User: How can a nanobody grip a site that mixes greasy side chains, backbone hydrogen-bonding groups and charges? The target is a DUF4242 domain-containing protein from an Alphaproteobacteria bacterium.

Target: MHLTEKAITENFDLLFYLEGKNAAGEAIWCYVTVPPDEVEVFLEQSAQPGFRPAEFADIVASGTGEPTDQEKDRLEDELGLERGVL

Starting nanobody: QVQLQESGGGLVQAGGSLRLSCTVSGRTDSLNGVGWFRQAAGKGREFVAAMHWALEDTYHTDSVKGRFTISKDSAKNTMYLQMNSLKPEDTAVYYCAHNQRVRKLLKGDEYDNWGQGTQVTVSS

Predicted complex (target, then binder):
């Protein structure tokens, strides 16, 4: 999976954006939050074969293809981020 | 906004098989985690299996590993629980459930929407 750091949430978790493919070969995306004291382990594990994001992070949104503006807006509101950050 | 409807429960002999279905309606682009839970008479509700809808990773409780398989058919907005090698101890009401938070798929209090349940009875 390809990983990008996006933001720090209002409760100081780090928000990452992940892209990859599911078992059916469909493009997938997810946004995950990781507590600060777990970020080092998360990043280390994210580089390993067979990485499963939910074992190391909270998946707060996911889907196939690309996230829509509506999905991003909803996530920004839920996480206390400024509009348009994602 | 997600509604869940179970089907496929019934009476089956020990060692037999059964497939439960859970049809999901509403906003399927907001699905993250789906799962099956069960409640035997006089007991608390327990986790059985779960799946991330988009990622397709699956999780099963130890007592059903190798016997039960969670899966989906995205075209039908349906998830399944294939139950093989059934034991009398599997007798319970089975519930399907949905949440947006997927890290805690094993905990029922993380699920926002629930089906009404379907009875599975395994006779010896």
């Amino acid at each position: 999976m390809h990983l990008t750091e996006k933001a720090i949430t209002e409760n100081f978790d780090l928000l990452f954006y992940l892209e990859g493919k599911n078992a059916a070969g469909e493009a997938i995306w997810c946004y995950v939050t990781v507590p600060p004291d777990e970020v080092e382990v998360f990043l280390e594990q994210s580089a390993q074969p067979g990485f499963r994001p939910a074992e190391f992070a909270d998946i707060v949104a996911s889907g196939t293809g690309e996230p829509t503006d509506q999905e991003k807006d909803r996530l920004e509101d839920e996480l206390g981020l400024e509009r348009g950050v994602l | 906004q997600v509604q869940l409807q179970e089907s496929g429960g019934g009476l089956v002999q020990a060692g037999g098989s059964l497939r439960l279905s859970c049809t999901v309606s509403g906003r399927t682009d907001s699905l993250n985690g789906v799962g099956w839970f069960r409640q035997a008479a006089g007991k608390g509700r327990e986790f059985v299996a779960a799946m991330h809808w988009a990622l397709e990773d699956t999780y099963h409780t130890d007592s059903v590993k190798g016997r039960f398989t969670i899966s989906k058919d995205s075209a039908k907005n349906t998830m399944y629980l294939q139950m093989n090698s059934l034991k009398p101890e599997d007798t319970a009401v089975y519930y399907c459930a949905h949440n947006q938070r997927v890290r805690k798929l094993l905990k029922g209090d993380e699920y926002d929407n629930w089906g009404q349940g379907t009875q599975v009875t395994v006779s010896s």

Reply: It has to cover nonpolar surface while finding partners for the polar groups it buries. Every structure and binding outcome here is computed, not measured. Each mutant is compared with the reference, the best design so far, and numbering runs sequentially along each chain, not by an antibody scheme.

User: The binder's Thr58 makes a backbone hydrogen bond to target Arg52, and its Arg101 rests on target Val60. Is T58L+R101P going to bind worse?

Reply: Yes, it is predicted to, and no reliable pose emerges. Proline may distort CDR3, but either mutation could be responsible.

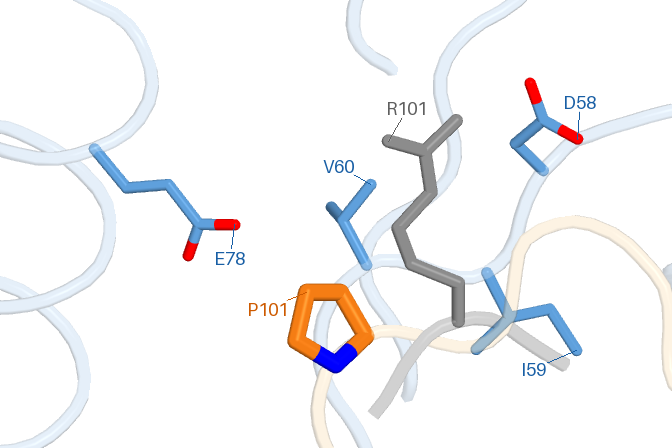
R101P overlaid on the earlier pose near target Asp58, Ile59, Val60 and Glu78, with the old side chain gray, the new orange and the target blue. The close-ups each come from a single predicted structure, whose polar contacts are dashed; only those that persist from model to model count as bonds in the text.

User: In CDR2, Glu56 touches target Asn22 near the like-charged Glu26, and Tyr59 lies against target Arg52. Does E56A+Y59L impair binding?

Reply: Yes, predicted binding is impaired, and the pose is uncertain. Losing an aromatic ring against arginine may outweigh any relief from repulsion.

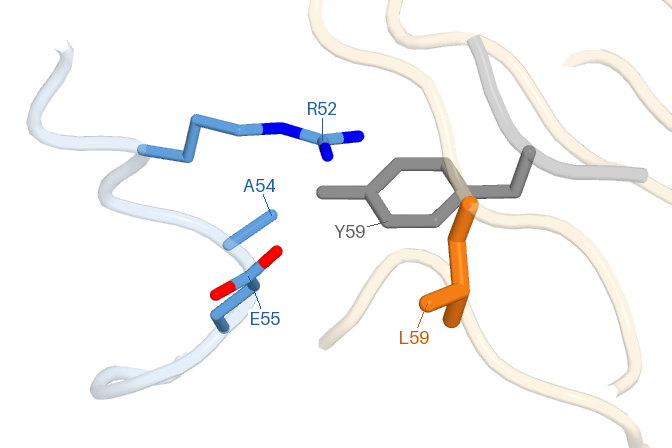
Y59L beside target Arg52, Ala54 and Glu55.

User: In CDR1, Asp29 grazes target Glu71, and Asn32 hydrogen-bonds twice to target Ser62. Tell me plainly whether D29S+N32D helps or harms.

Reply: It harms predicted binding. There is no trustworthy pose, but aspartate lacks the amide donor that asparagine may be using.

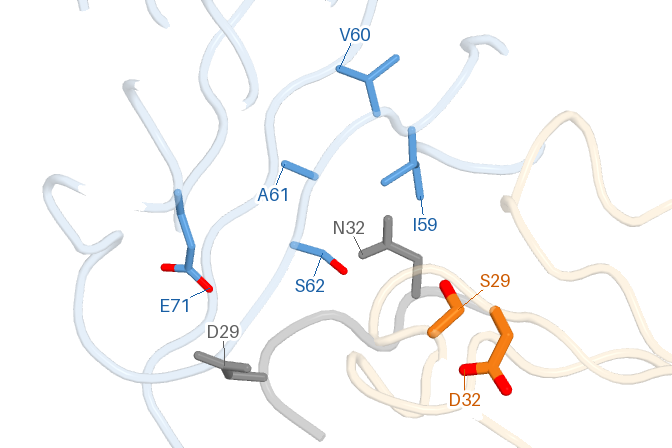
N32D and D29S with target Ile59 through Ser62 and Glu71.

User: Does N32L+E56S, changing the residues that meet target Ser62 and Asn22, reduce the binder's hold?

Reply: Yes, the modelled hold is reduced. The binder cannot be placed with confidence, so the cause stays open.

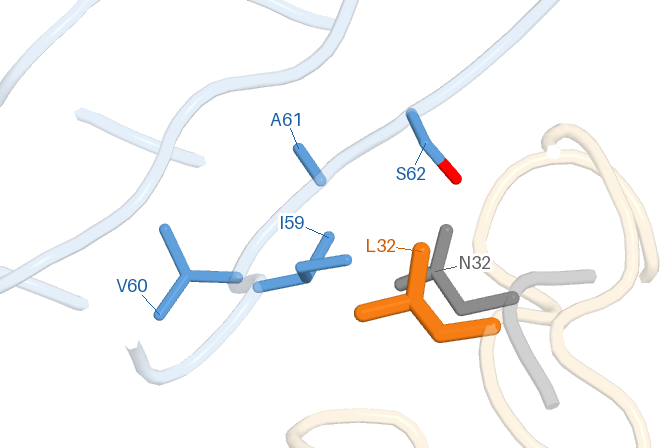
N32L beside target Ile59 through Ser62.

User: Binder Glu56 sits near target Glu26, and CDR3's Val102 pairs backbones with target Ile59. Following E56L+V102F, how does binding compare?

Reply: It is predicted to be better, and this becomes the reference. Leu56 keeps the contact with target Asn22 without the charge, while Phe102 lies against target Ala54 and Ile59. Less repulsion and more buried nonpolar surface may both contribute.

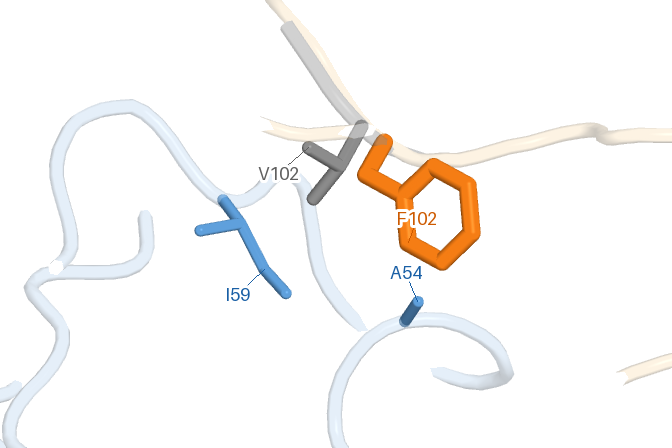
V102F beside target Ala54 and Ile59.

User: Binder Asp57 and Tyr59 both lean on target Arg52. Does D57A+Y59S bring stronger binding?

Reply: No, predicted binding weakens greatly, with no dependable pose. Removing both an acid and a ring probably leaves that arginine poorly partnered.

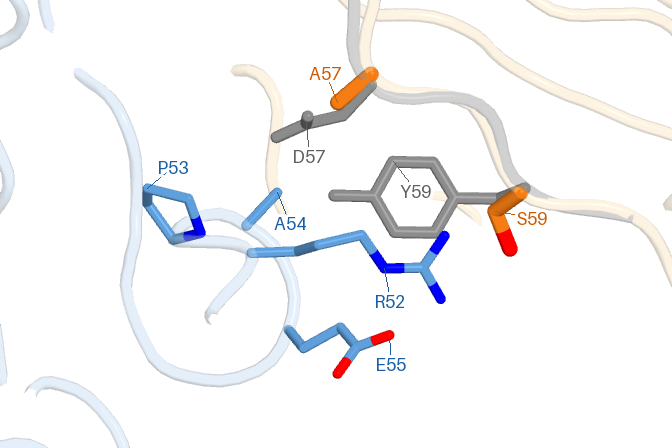
Y59S and D57A overlaid on the earlier pose near target Arg52 through Glu55.

User: Binder Leu55 nestles among target Ile28, Cys30 and Pro53, and binder Tyr59 meets target Arg52. Is L55P+Y59R going to bind worse?

Reply: Yes, far worse in the prediction, and the pose is unresolved. Proline may bend CDR2 and underfill the hydrophobic patch, while the new arginine could repel the target's.

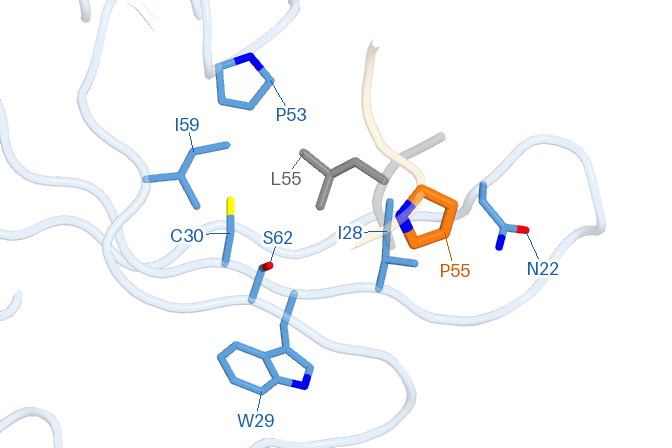
L55P with target residues including Ile28, Cys30 and Pro53.

User: Does L55T+Y59N, at those same contacts, impair binding?

Reply: Yes, computed binding suffers. Thr55 reaches only target Ile28, Asn59 hardly meets target Arg52, and binder Ala54 loses contact with target Gly63. The smaller, polar side chains seem to cover too little surface.

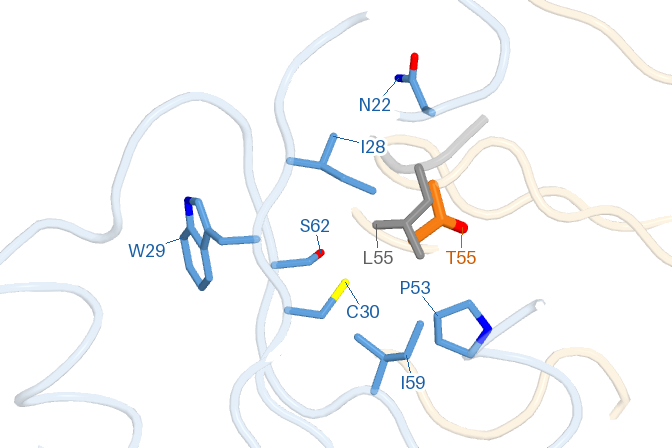
L55T with target residues including Ile28, Cys30 and Pro53.

User: Binder Asn32 hydrogen-bonds to target Ser62, and binder Leu56 touches target Asn22. Does N32D+L56G help or harm?

Reply: It harms predicted binding severely, leaving no credible pose. Aspartate may be costly to bury, and glycine offers no side chain for packing.

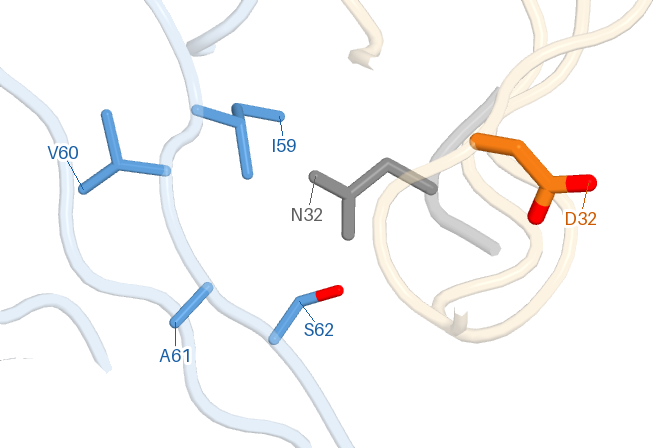
N32D beside target Ile59 through Ser62.

User: Neither Ser30 in CDR1 nor Tyr111 in CDR3 touches the target consistently. Does S30G+Y111F loosen the hold?

Reply: No, the predicted hold becomes firmer, making this the reference. Both positions still lack steady contact. Binder Arg103 gains contact with target Phe56, while binder Phe102 loses its packing against target Ile59. These shifts do not readily explain the gain.

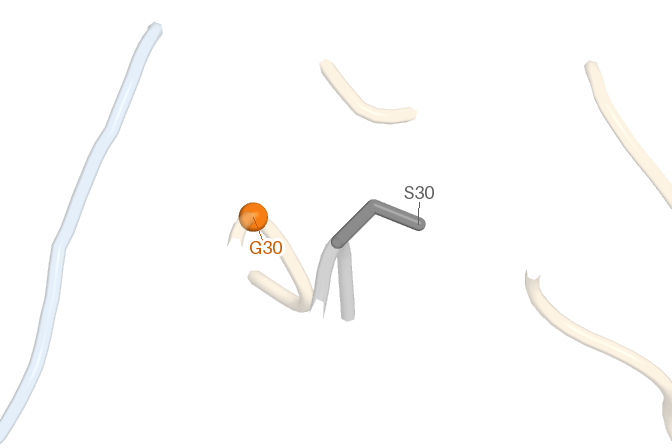
S30G, with no target residue close enough to draw.

User: CDR2's His52 brushes target Ile59 and Ser62, while CDR3's Leu105 has no lasting contact. How does H52N+L105I compare?

Reply: It is predicted to bind better and becomes the reference. Asn52 hydrogen-bonds to target Ser62, and Ile105 pairs backbones with target Ala54. Binder Tyr59 also reaches that alanine, and binder Phe102 regains target Ile59. Binder Arg103 trades a salt bridge with target Glu38 for one with Asp58, while binder Asp29 loses one with target Arg74. The added hydrogen bonds plausibly help, though neither mutation can take sole credit.

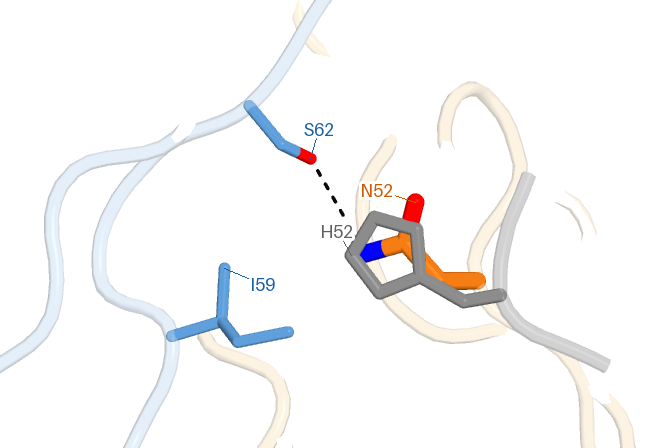
H52N beside target Ile59 and Ser62.

User: CDR3's Leu106 and Gly108 make no stable target contact. Does L106I+G108A strengthen binding?

Reply: No; predicted binding roughly matches the reference, which stays. Neither new residue engages the target, and binder Tyr59 loses contact with target Glu55 at little apparent cost.

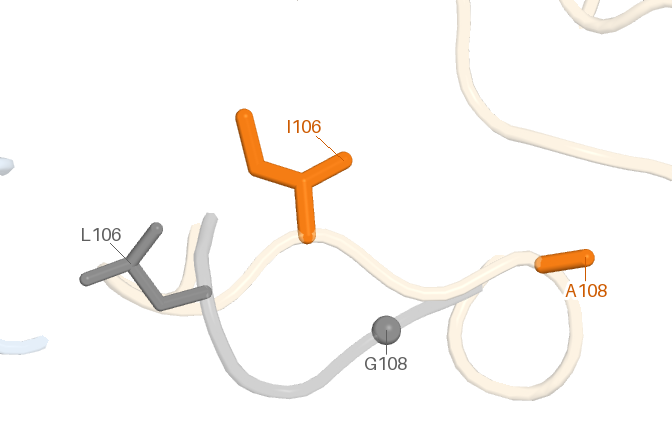
L106I and G108A, with the old binder overlaid on the new pose and no target residue near enough to draw.

User: Binder Asn52 hydrogen-bonds to target Ser62, and binder Arg101 covers target Val60. Is N52S+R101M going to bind worse?

Reply: Yes, worse as modelled. Met101 contacts target Asp58 and Val60, but Ser52 only skims target Ile59, and binder Asn32 shifts a hydrogen bond from the backbone of target Ile59 to that of Ser62. Losing the amide, or a positive charge near target acids, may be responsible.

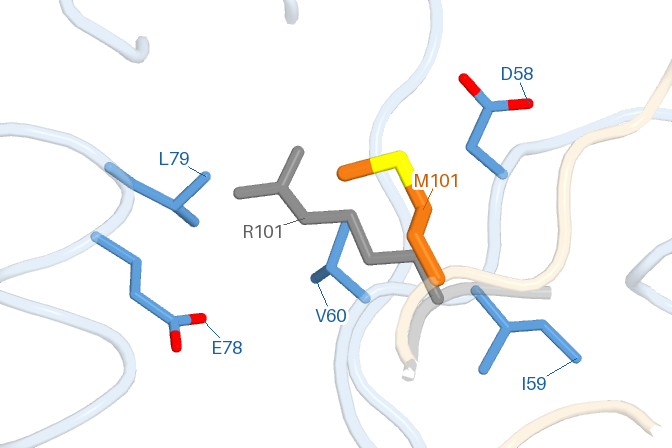
R101M with target Asp58, Ile59, Val60, Glu78 and Leu79.

User: Binder Asn32 and Asn52 both hydrogen-bond to target Ser62, the former also to the backbone of target Ile59. Does N32V+N52S impair binding?

Reply: No; predicted binding is about intact, and the reference stays. Ser52 again makes little contact, but Val32 lies along target Ile59, Val60 and Ala61. Nonpolar packing may compensate for the lost hydrogen bonds.

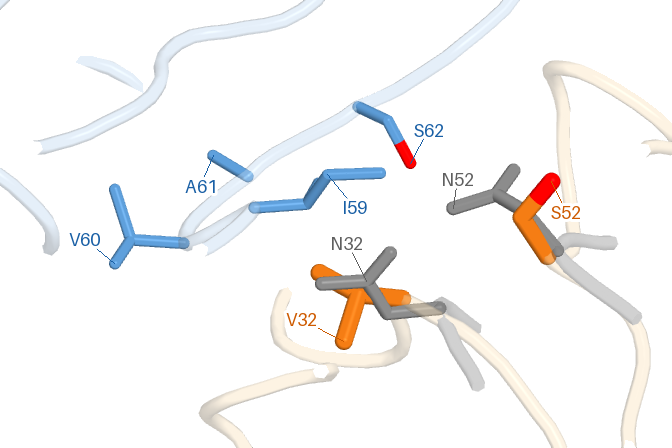
N32V and N52S beside target Ile59 through Ser62.

User: Does N52I+L55V help or harm, given binder Asn52's bond to target Ser62 and binder Leu55's place in the hydrophobic patch?

Reply: It harms, by prediction. Ile52 trades the hydrogen bond for contact with target Ile59, and Val55 keeps only target Ile28. Like threonine, valine seems too short to span the patch.

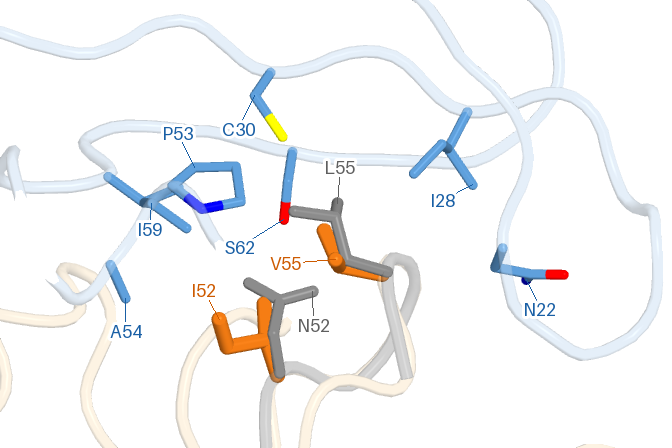
L55V and N52I with target residues including Ile28, Cys30, Pro53, Ile59 and Ser62.

User: Binder Ala54 touches target Gly63 and makes a backbone hydrogen bond to target Asn22, which binder Leu56 also contacts. Does A54Y+L56N reduce the hold?

Reply: Yes, the computed hold drops sharply. Those contacts persist, and Tyr54 adds target Ser62, so contacts alone don't explain it. The ring may crowd the site, or Asn56 may be harder to strip of water.

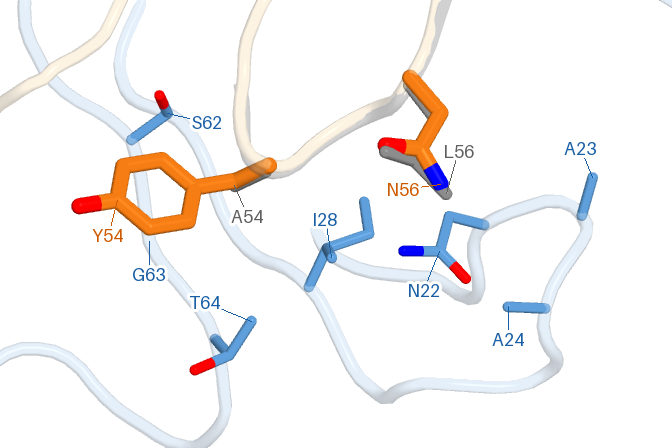
A54Y and L56N with target residues including Asn22, Ser62 and Gly63.

User: Binder Leu56 meets target Asn22, while binder Phe102 covers target Ala54 and Ile59, pairing backbones with the latter. How does L56E+F102V compare?

Reply: Restoring these starting residues gives far worse predicted binding. Glu56 again approaches target Glu26, and Val102 scarcely reaches target Ala54. Repulsion and lost packing are the likely costs.

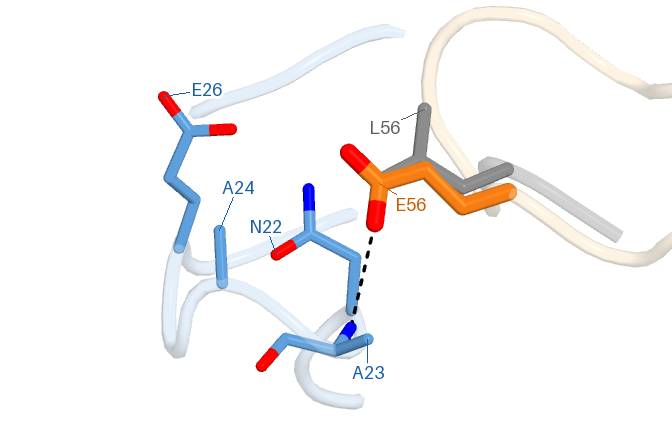
L56E beside target Asn22, Ala23, Ala24 and Glu26.

User: CDR3's Gln100 grazes target Val60, Arg74 and Glu78. Does Q100K+F102I, which also removes the ring over target Ala54 and Ile59, strengthen binding?

Reply: No, predicted binding weakens. Lys100 makes only glancing contacts, and Ile102 keeps target Ala54 but loses both packing and backbone pairing with target Ile59. A ring may bridge the two better.

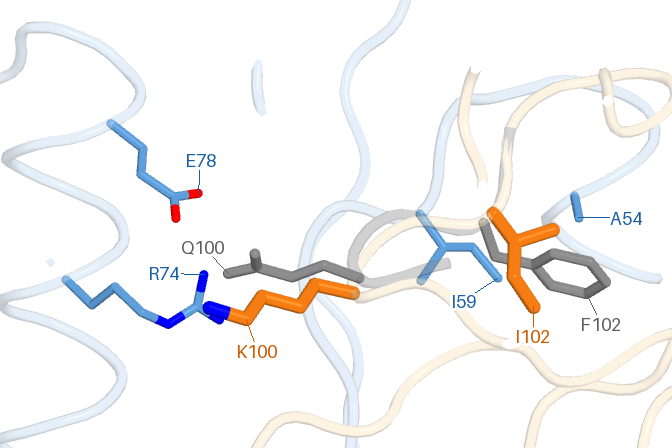
F102I and Q100K with target Ala54, Ile59, Arg74 and Glu78.

User: Is L56G+F102Y, altering the leucine on target Asn22 and that same ring, going to bind worse?

Reply: Yes, it is expected to bind far worse. Tyr102 preserves phenylalanine's contacts, whereas Gly56 has no steady partner, and binder Lys104 loses a backbone hydrogen bond to target Asp58. Suspicion falls on glycine, though tyrosine's hydroxyl is not cleared.

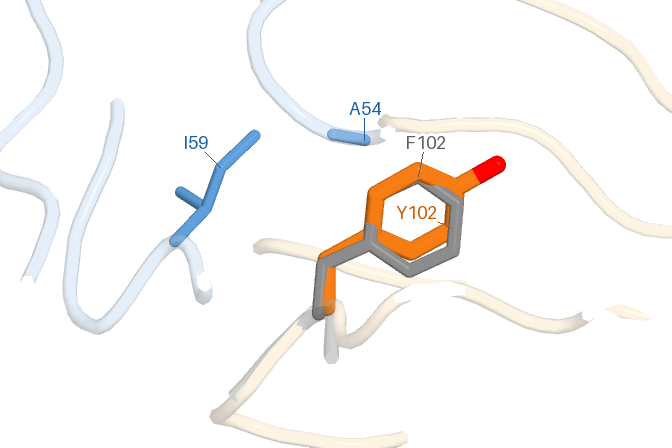
F102Y beside target Ala54 and Ile59.

User: Which design comes out best overall?

Reply: The one carrying S30G+H52N+E56L+V102F+L105I+Y111F. It is predicted to bind far better than the start, with moderate confidence in its interface.

Its sequence: QVQLQESGGGLVQAGGSLRLSCTVSGRTDGLNGVGWFRQAAGKGREFVAAMNWALLDTYHTDSVKGRFTISKDSAKNTMYLQMNSLKPEDTAVYYCAHNQRFRKILKGDEFDNWGQGTQVTVSS

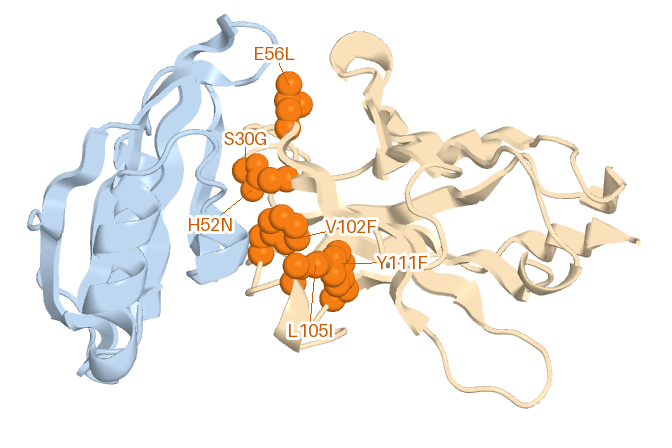
The final complex, with the target pale blue, the binder pale orange and side chains that differ from the start as orange spheres.

User: What does this target want from a binder?

Reply: Since the mutations come in pairs, single-position preferences are inferences. In CDR2, the predictions favor Leu55 spanning target Ile28, Cys30 and Pro53, uncharged Leu56 against target Asn22, and Asp57 with aromatic Tyr59 around target Arg52. In CDR3, they favor Phe102 over target Ala54 and Ile59, with backbone pairing from binder positions 102 and 105. Binder Arg103 and Lys104, never varied, form salt bridges with target Asp58 and Glu38 respectively. Binder Asn32 and Asn52 hydrogen-bond to target Ser62, although valine and serine together serve comparably.

The predictions disfavor binders with acids at 32 or 56, prolines at 55 or 101, shorter side chains at 55, glycine at 56, or no ring at 59 or 102.